# A nanobody against an anti-sigma factor antagonist

The target is an anti-sigma factor antagonist from Eubacteriales, or possibly one domain of it: MLDINMKENGKELTVELKGELNVGTSPELEQALKGKLEEVDKLIFDLSGLEYISSAGLRVLLFSHQTVSKNGTMIIRNLTDEVKDIFEVTGFSDAMNIE

The starting binder is a 126-residue nanobody: QVQLQESGGGLVQAGGSLRLSCAASGGISSFNVLAWFRQAPGKAREFAAGIDLVIGLSDYEDSVKGRFTISRDNAKNTMYLQMNSLKPEDTAVYYCAASSGLVLFSPWAPENLDYWGKGTQVTVSS

Predicted complex (target, then binder):
Amino acid sequence: MLDINMKENGKELTVELKGELNVGTSPELEQALKGKLEEVDKLIFDLSGLEYISSAGLRVLLFSHQTVSKNGTMIIRNLTDEVKDIFEVTGFSDAMNIE
Amino acid sequence: QVQLQESGGGLVQAGGSLRLSCAASGGISSFNVLAWFRQAPGKAREFAAGIDLVIGLSDYEDSVKGRFTISRDNAKNTMYLQMNSLKPEDTAVYYCAASSGLVLFSPWAPENLDYWGKGTQVTVSS
């Protein structure tokens, strides 16, 4: 189960995720982001409710980062312990702007 | 040309184990993803397990998590699927698959995998 909540404020987009971003749910986030990333200066993923992330999920974040970085900045906030461990073993801790 | 060949399928009682092998001619180190799919009678072919060599993680479909383990041996150019605690619903033709193409959103969508084996039957009796 994955709940996606998007909040727009000017050219800033905040994406709040709750549940798991896994093989089955990663397409849901991909679809929700479709067409939205090209218009923002700042993309924030609030992951305080995210309990797990798979390789498929990390690819959605990576693609989002690559897309937004052409014109703006992506920030990841509020990693849970399990997702933080996954970011560390995959190198995402070093590759991403984490607050 | 890369060719993938599965082996290790067969008949096993529920609760048993099997290890599938997928030999890759030309080696497995050039691939970005390696995967096992399965197709039960009358169903679409579905992702079971994969190694994402770009990200460095293995992904599993929820129904096999904790029971199946995907691995590889670069020296033998072989990918493996260790299947433990097998259930009748695991009965399917199992396919190995791989891609060396560009990283895509949906790495485990069948249309994004360039190379496929011919499949090996796994039958789990109760």

The site spans helical and loop residues of the target. It offers hydrophobic side chains, including Val23, Leu58, Val60, Phe63 and Phe92, alongside the polar Ser55 and Thr90 and the charged Glu30 and Arg59. The nanobody approaches mainly through its CDR2 and CDR3 loops.

All structures and binding effects here are computed, and none of these nanobodies has been made or tested. Numbering runs sequentially along each chain, without an antibody scheme. Each round alters the working design, the best nanobody so far.

## Round 1: Ser58 to Asn

Replacing Ser58 of CDR2 with Asn is predicted to stabilize the complex. Neither side chain keeps a lasting contact with the target, so the interface offers no direct explanation. An effect on the loop's shape is possible. Asn58 enters the working design.

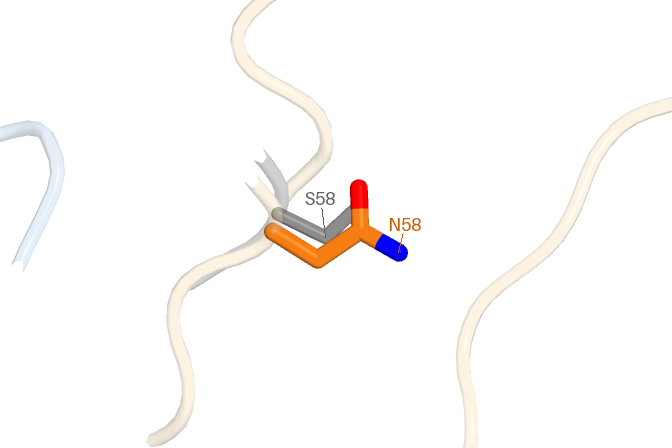
Ser58 to Asn, with no target residue near enough to draw; close-ups show old side chains in gray, new ones in orange and target residues in blue. Dashes in these pictures mark polar contacts in a single prediction; some don't hold up in repeat predictions, and the text doesn't count them.

## Round 2: Pro107 to Lys

Changing Pro107 to Lys in CDR3 gives a much poorer predicted binder. Proline rests against the target's Ala56 and Arg59, whereas the lysine variant has no reliable docked position. Losing the compact ring, which restrains the backbone, probably matters, and a positive charge beside Arg59 may add to the cost. Proline stays.

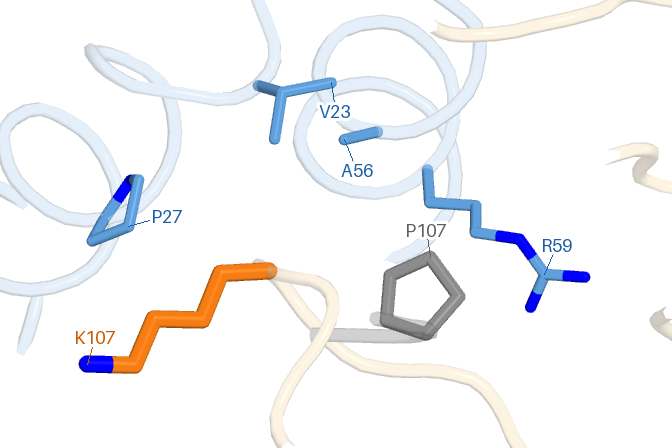
Pro107 to Lys, overlaid on the earlier pose, with target Val23, Pro27, Ala56 and Arg59.

## Round 3: Leu57 to Phe

With Phe in place of Leu57 in CDR2, the complex is predicted to be greatly destabilized. Leucine fits against the target's Ser55 and Thr90, but the variant cannot be placed with confidence. Both side chains are hydrophobic, which suggests that the rigid ring has the wrong size or shape. Leucine is kept.

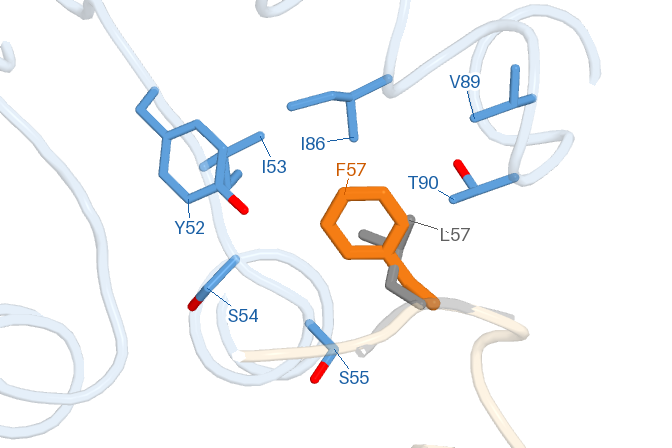
Leu57 to Phe, with target residues including Ser55, Ile86, Val89 and Thr90.

## Round 4: Ile55 to Asn and Pro107 to Glu

Ile55 to Asn in CDR2, combined with Pro107 to Glu in CDR3, makes a far poorer predicted binder. Ile55 lies against the target's Ser55, Leu58, Arg59, Thr90 and Phe92, and Pro107 against its Ala56 and Arg59. With both replaced by polar residues, the binding arrangement becomes uncertain. Lost nonpolar packing is a plausible cause, though either replacement could be responsible. Neither is retained.

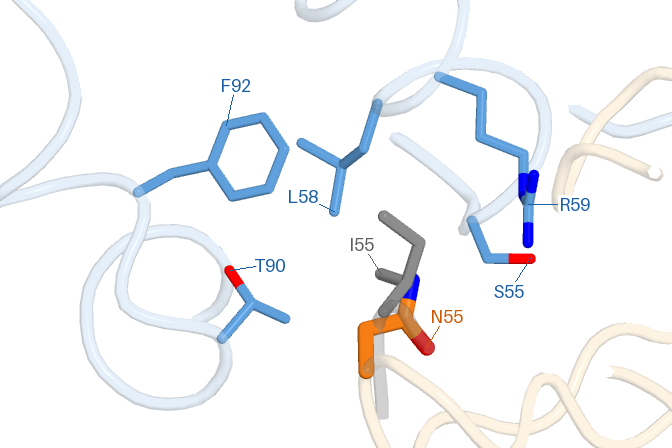
Ile55 to Asn, overlaid on the earlier pose, with target Ser55, Leu58, Arg59, Thr90 and Phe92.

## Round 5: Asp52 to Gly

The replacement of Asp52 by Gly in CDR2 is predicted to destabilize the complex severely. The aspartate nestles against the target's Ser55, hydrogen bonds to it, and forms a salt bridge with the target's Arg59. Glycine has no side chain to do this work, which probably explains why no dependable complex emerges. Asp52 remains.

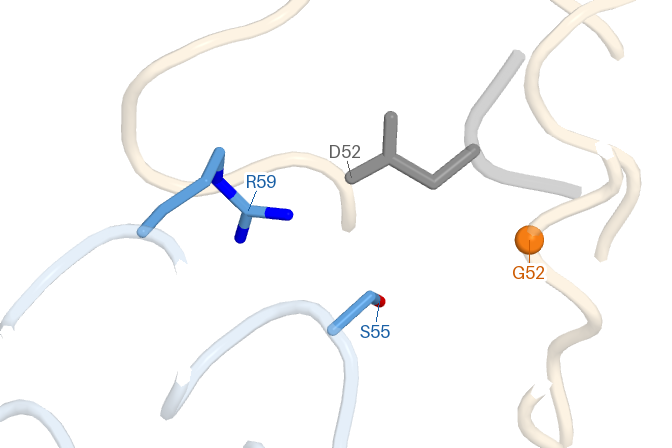
Asp52 to Gly, with target Ser55 and Arg59.

## Round 6: Leu57 to Asp

Asp instead of Leu57 in CDR2 yields a much poorer predicted binder. The fit against the target's Ser55 and Thr90 gives way to an unresolved interface. Aspartate branches like leucine but is shorter and charged, and shielding a carboxylate from water here is likely to be costly. The working design is unchanged.

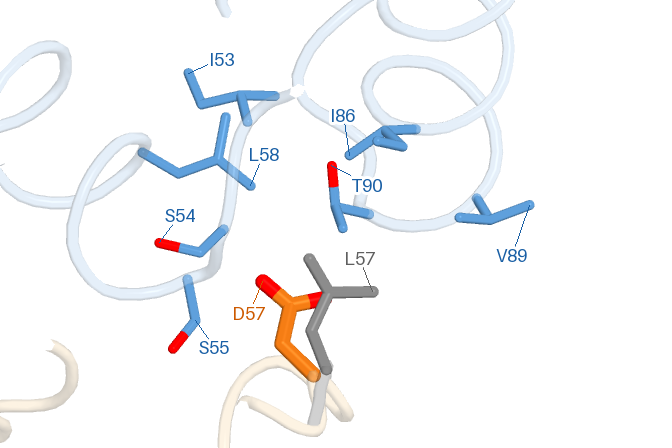
Leu57 to Asp, overlaid on the earlier pose, with target residues including Ser55, Leu58, Ile86 and Thr90.

## Round 7: Leu57 to Tyr

Substituting Tyr for Leu57 in CDR2 is predicted to destabilize the complex sharply. As with phenylalanine, no trustworthy placement is found. Tyrosine's hydroxyl could in principle bond to the target's Ser55 or Thr90, which leucine touches, but it appears not to make up for the bulky ring. Leucine stays.

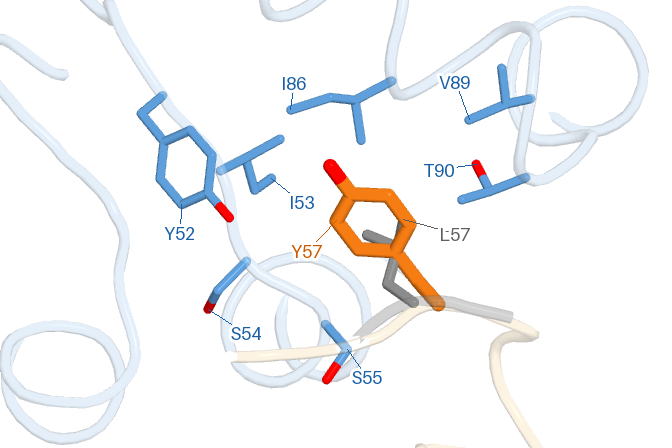
Leu57 to Tyr, with target residues including Tyr52, Ser55, Val89 and Thr90.

## Round 8: Asn58 to Lys

The Asn58 to Lys variant in CDR2 is a poorer predicted binder. Neither residue engages the target consistently, so contacts do not account for the difference. A long, charged side chain may suit the loop less well. Asn58 is retained.

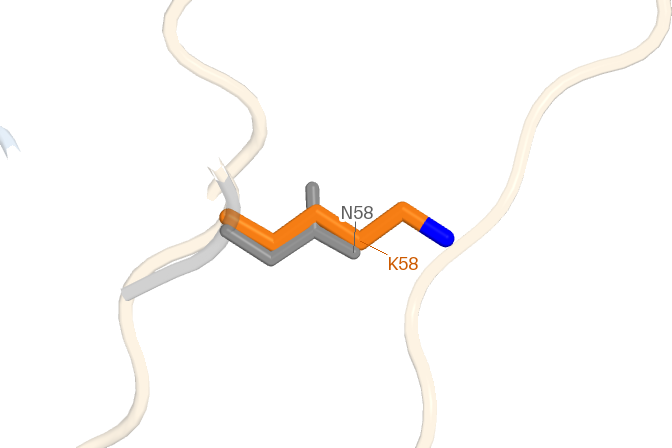
Asn58 to Lys, with no target residue within drawing range.

## Round 9: Val33 to Leu and Ser99 to Thr

Together, Val33 to Leu in CDR1 and Ser99 to Thr in CDR3 are predicted to stabilize the complex. Position 33 only grazes the target's Arg59 before and after, and position 99 has no persistent partner on the target. The slightly larger side chains might support the binding loops, but the contacts reveal no cause and neither replacement can take sole credit. Both are carried forward.

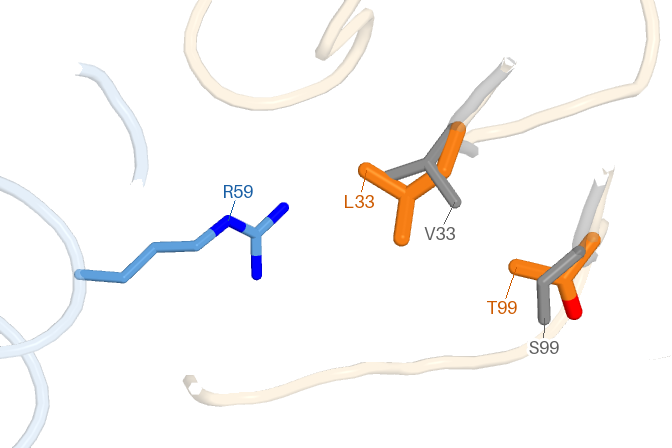
Val33 to Leu and Ser99 to Thr, with target Arg59.

## Round 10: Asn58 to Ser and Thr99 to Ser

Returning Asn58 in CDR2 and Thr99 in CDR3 to serine is predicted to destabilize the complex. Either residue at position 58 brushes the target's Tyr52, while position 99 remains disengaged. The result agrees with the earlier preference for Asn58, although the pairing leaves the contribution of Thr99 unsettled. Asn58 and Thr99 stay.

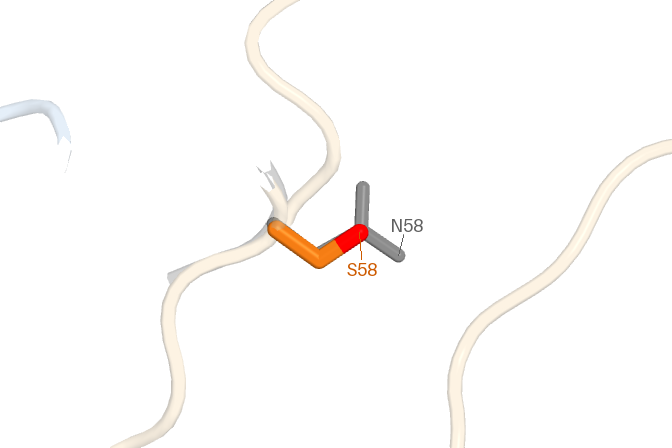
Asn58 to Ser, with no target residue close enough to show.

## Round 11: Asp59 to Tyr

A far poorer predicted binder results from changing Asp59 to Tyr in CDR2. The aspartate sits against the target's Val23, Ser54 and Ser55, and hydrogen bonds to the Ser55 side chain and the backbone of Ser55 and Ala56. A large ring probably cannot reproduce this close polar fit, and the variant's docking is uncertain. Asp59 is kept.

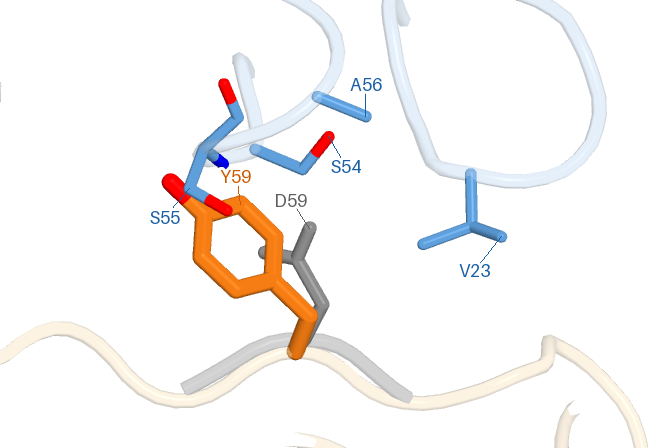
Asp59 to Tyr, overlaid on the earlier pose, with target Val23, Ser54, Ser55 and Ala56.

## Round 12: Trp108 to Met

Exchanging Trp108 of CDR3 for Met is predicted to destabilize the complex greatly. Tryptophan leans on the target's Val23, while methionine leaves the nanobody without a convincing placement. Its thin, flexible chain may cover the valine less well than the broad indole, or give the loop less support. Tryptophan remains.

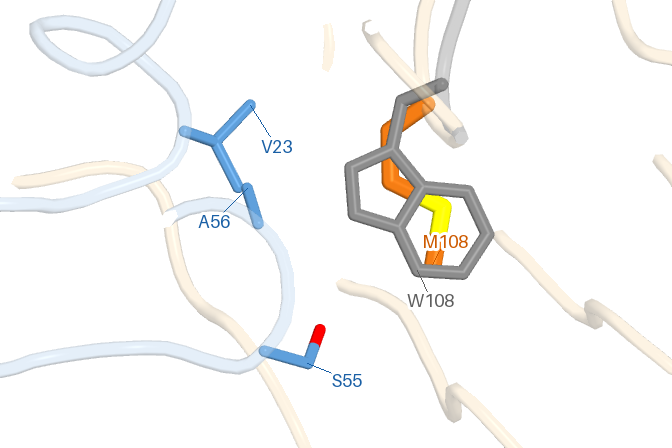
Trp108 to Met, with target Val23, Ser55 and Ala56.

## Round 13: Leu33 to Gly and Ile55 to Val

Pairing Leu33 to Gly in CDR1 with Ile55 to Val in CDR2 produces a much poorer predicted binder. Leu33 skims the target's Arg59, and Ile55 meets the wider patch that includes its Leu58 and Phe92. With both side chains trimmed, no reliable arrangement is found. Gaps at the interface or beneath the loops could explain this, but the replacements cannot be separated. Both are discarded.

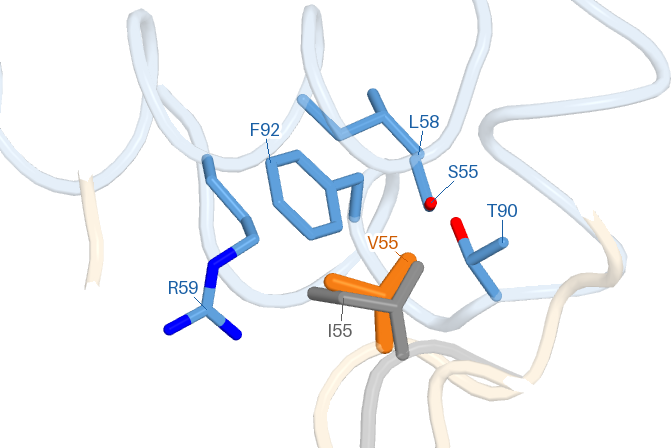
Ile55 to Val, with target Ser55, Leu58, Arg59, Thr90 and Phe92.

## Round 14: Asp59 to Leu

Putting Leu in place of Asp59 in CDR2 is predicted to destabilize the complex markedly, and the variant's position on the target is undetermined. Leucine is roughly similar in outline but cannot accept the hydrogen bonds from the target's Ser55 and Ala56. This suggests that filling the space is not enough. Aspartate stays.

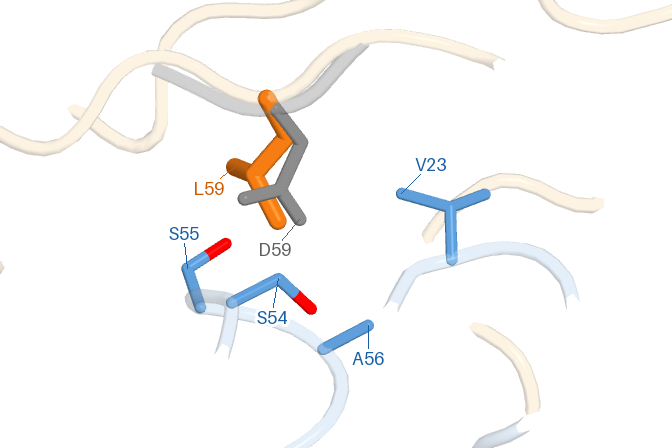
Asp59 to Leu, overlaid on the earlier pose, with target Val23, Ser54, Ser55 and Ala56.

## Round 15: Asp59 to Gln

The Asp59 to Gln replacement in CDR2 makes a far poorer predicted binder, again without a dependable docked structure. Glutamine can hydrogen bond, but it is longer and neutral. Taken with tyrosine and leucine, it suggests that the backbone at the target's Ser55 and Ala56 favors a short carboxylate. Asp59 is retained.

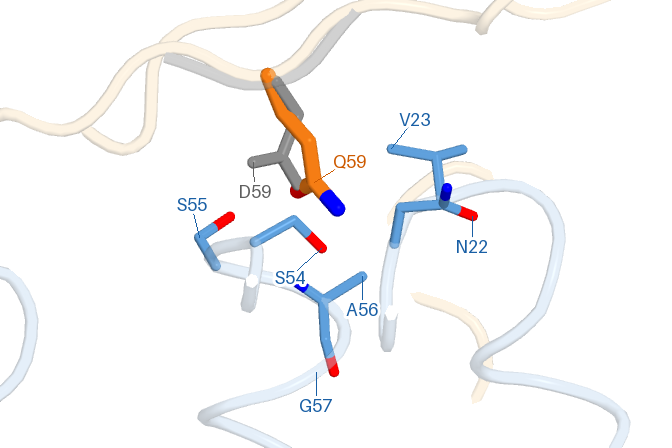
Asp59 to Gln, overlaid on the earlier pose, with target residues including Val23, Ser55, Ala56 and Gly57.

## Round 16: Leu57 to Ile

Changing Leu57 to Ile in CDR2 is predicted to destabilize the complex substantially. Isoleucine still meets the target's Ser55 and Thr90 and also reaches Ser54, so lost contacts are not the explanation. Branching nearer the backbone may strain the fit. Alongside the Phe, Asp and Tyr variants, this points to a preference for leucine's particular shape, and leucine is kept.

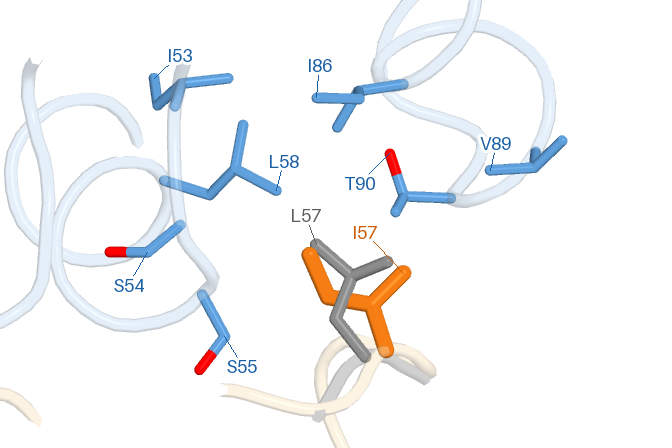
Leu57 to Ile, with target residues including Ser54, Ser55, Leu58 and Thr90.

## Round 17: Asn58 to Arg and Val103 to Glu

Asn58 to Arg in CDR2 and Val103 to Glu in CDR3 together give a poorer predicted binder. Position 58 loses its light touch on the target's Tyr52. Val103 hydrogen bonds through its backbone to the target's Arg59, whereas Glu103 makes only glancing contact and no salt bridge. Either change could contribute, and neither is adopted.

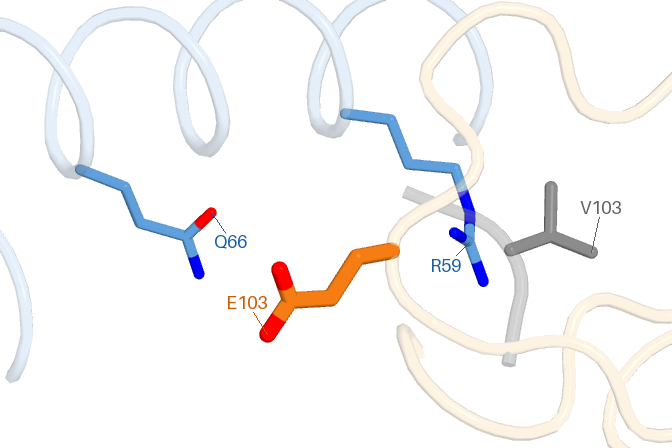
Val103 to Glu, with target Arg59 and Gln66.

## Round 18: Val54 to Asn and Pro107 to Gly

The combination of Val54 to Asn in CDR2 and Pro107 to Gly in CDR3 is predicted to destabilize the complex. Position 54 loses its faint contact with the target's Arg59. Proline's packing against the target's Ala56 and Arg59 dwindles to a marginal touch on Arg59. This fits a role for the ring, though the effect of Asn54 is not isolated. Both are set aside.

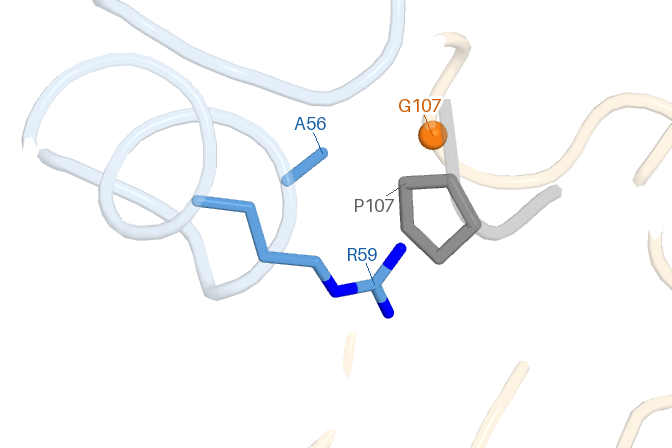
Pro107 to Gly, with target Ala56 and Arg59.

## Round 19: Phe105 to Leu

Replacing Phe105 of CDR3 with Leu gives a much better predicted binder. In the working design, phenylalanine lies against the target's Glu30 and Phe63. Leucine keeps these partners and reaches the target's Val60, while the nanobody's neighboring Leu104 gains contact with the target's Leu62. The smaller side chain probably lets the loop settle more closely onto the helix. Leu105 is carried forward.

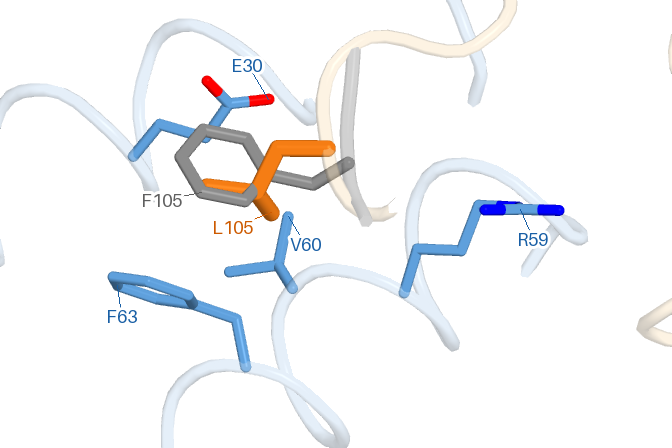
Phe105 to Leu, with target Glu30, Arg59, Val60 and Phe63.

## The resulting nanobody

The best design overall combines Val33 to Leu, Ser58 to Asn, Ser99 to Thr and Phe105 to Leu. It is a far better predicted binder than the starting nanobody, and its interface is modelled with confidence.

Its sequence is: QVQLQESGGGLVQAGGSLRLSCAASGGISSFNLLAWFRQAPGKAREFAAGIDLVIGLNDYEDSVKGRFTISRDNAKNTMYLQMNSLKPEDTAVYYCAATSGLVLLSPWAPENLDYWGKGTQVTVSS

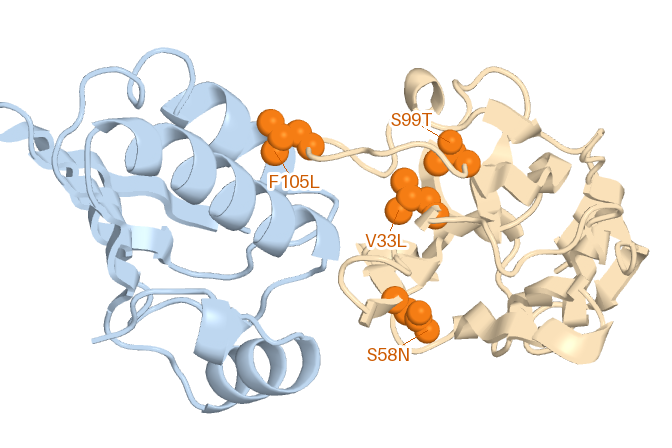
The whole final complex, with the target in pale blue, the nanobody in pale orange and the changed side chains as orange spheres.

## What the target wants from a binder

The predictions favor short acidic side chains at CDR2 positions 52 and 59. Asp52 bonds to the target's Ser55 and Arg59, and Asp59 to its backbone at Ser55 and Ala56. Nonpolar packing accompanies these anchors, with Leu57 against the target's Thr90 and Ile55 against its Leu58 and Phe92, though Ile55 is only tested in paired replacements.

In CDR3, the predictions favor leucine at 105 against the target's Val60 and Phe63, proline at 107 against its Ala56 and Arg59, and tryptophan at 108 against its Val23. The backbones of the nanobody's Val103 and Leu104 bond to the target's Arg59, and Ser106 bonds to its Glu30. Outside the main contacts, Asn58 and the Leu33 and Thr99 pair are preferred for unclear reasons.

The predictions argue against removing either anchoring carboxylate, placing a ring, an acid or isoleucine at nanobody position 57, or introducing lysine at 58 or 107. The framework's Asp62 also lies near the like-charged Glu20 of the target, a possible repulsion that remains untested. Across this site, the predictions favor a close match of shape and chemistry over bulk or hydrophobicity alone.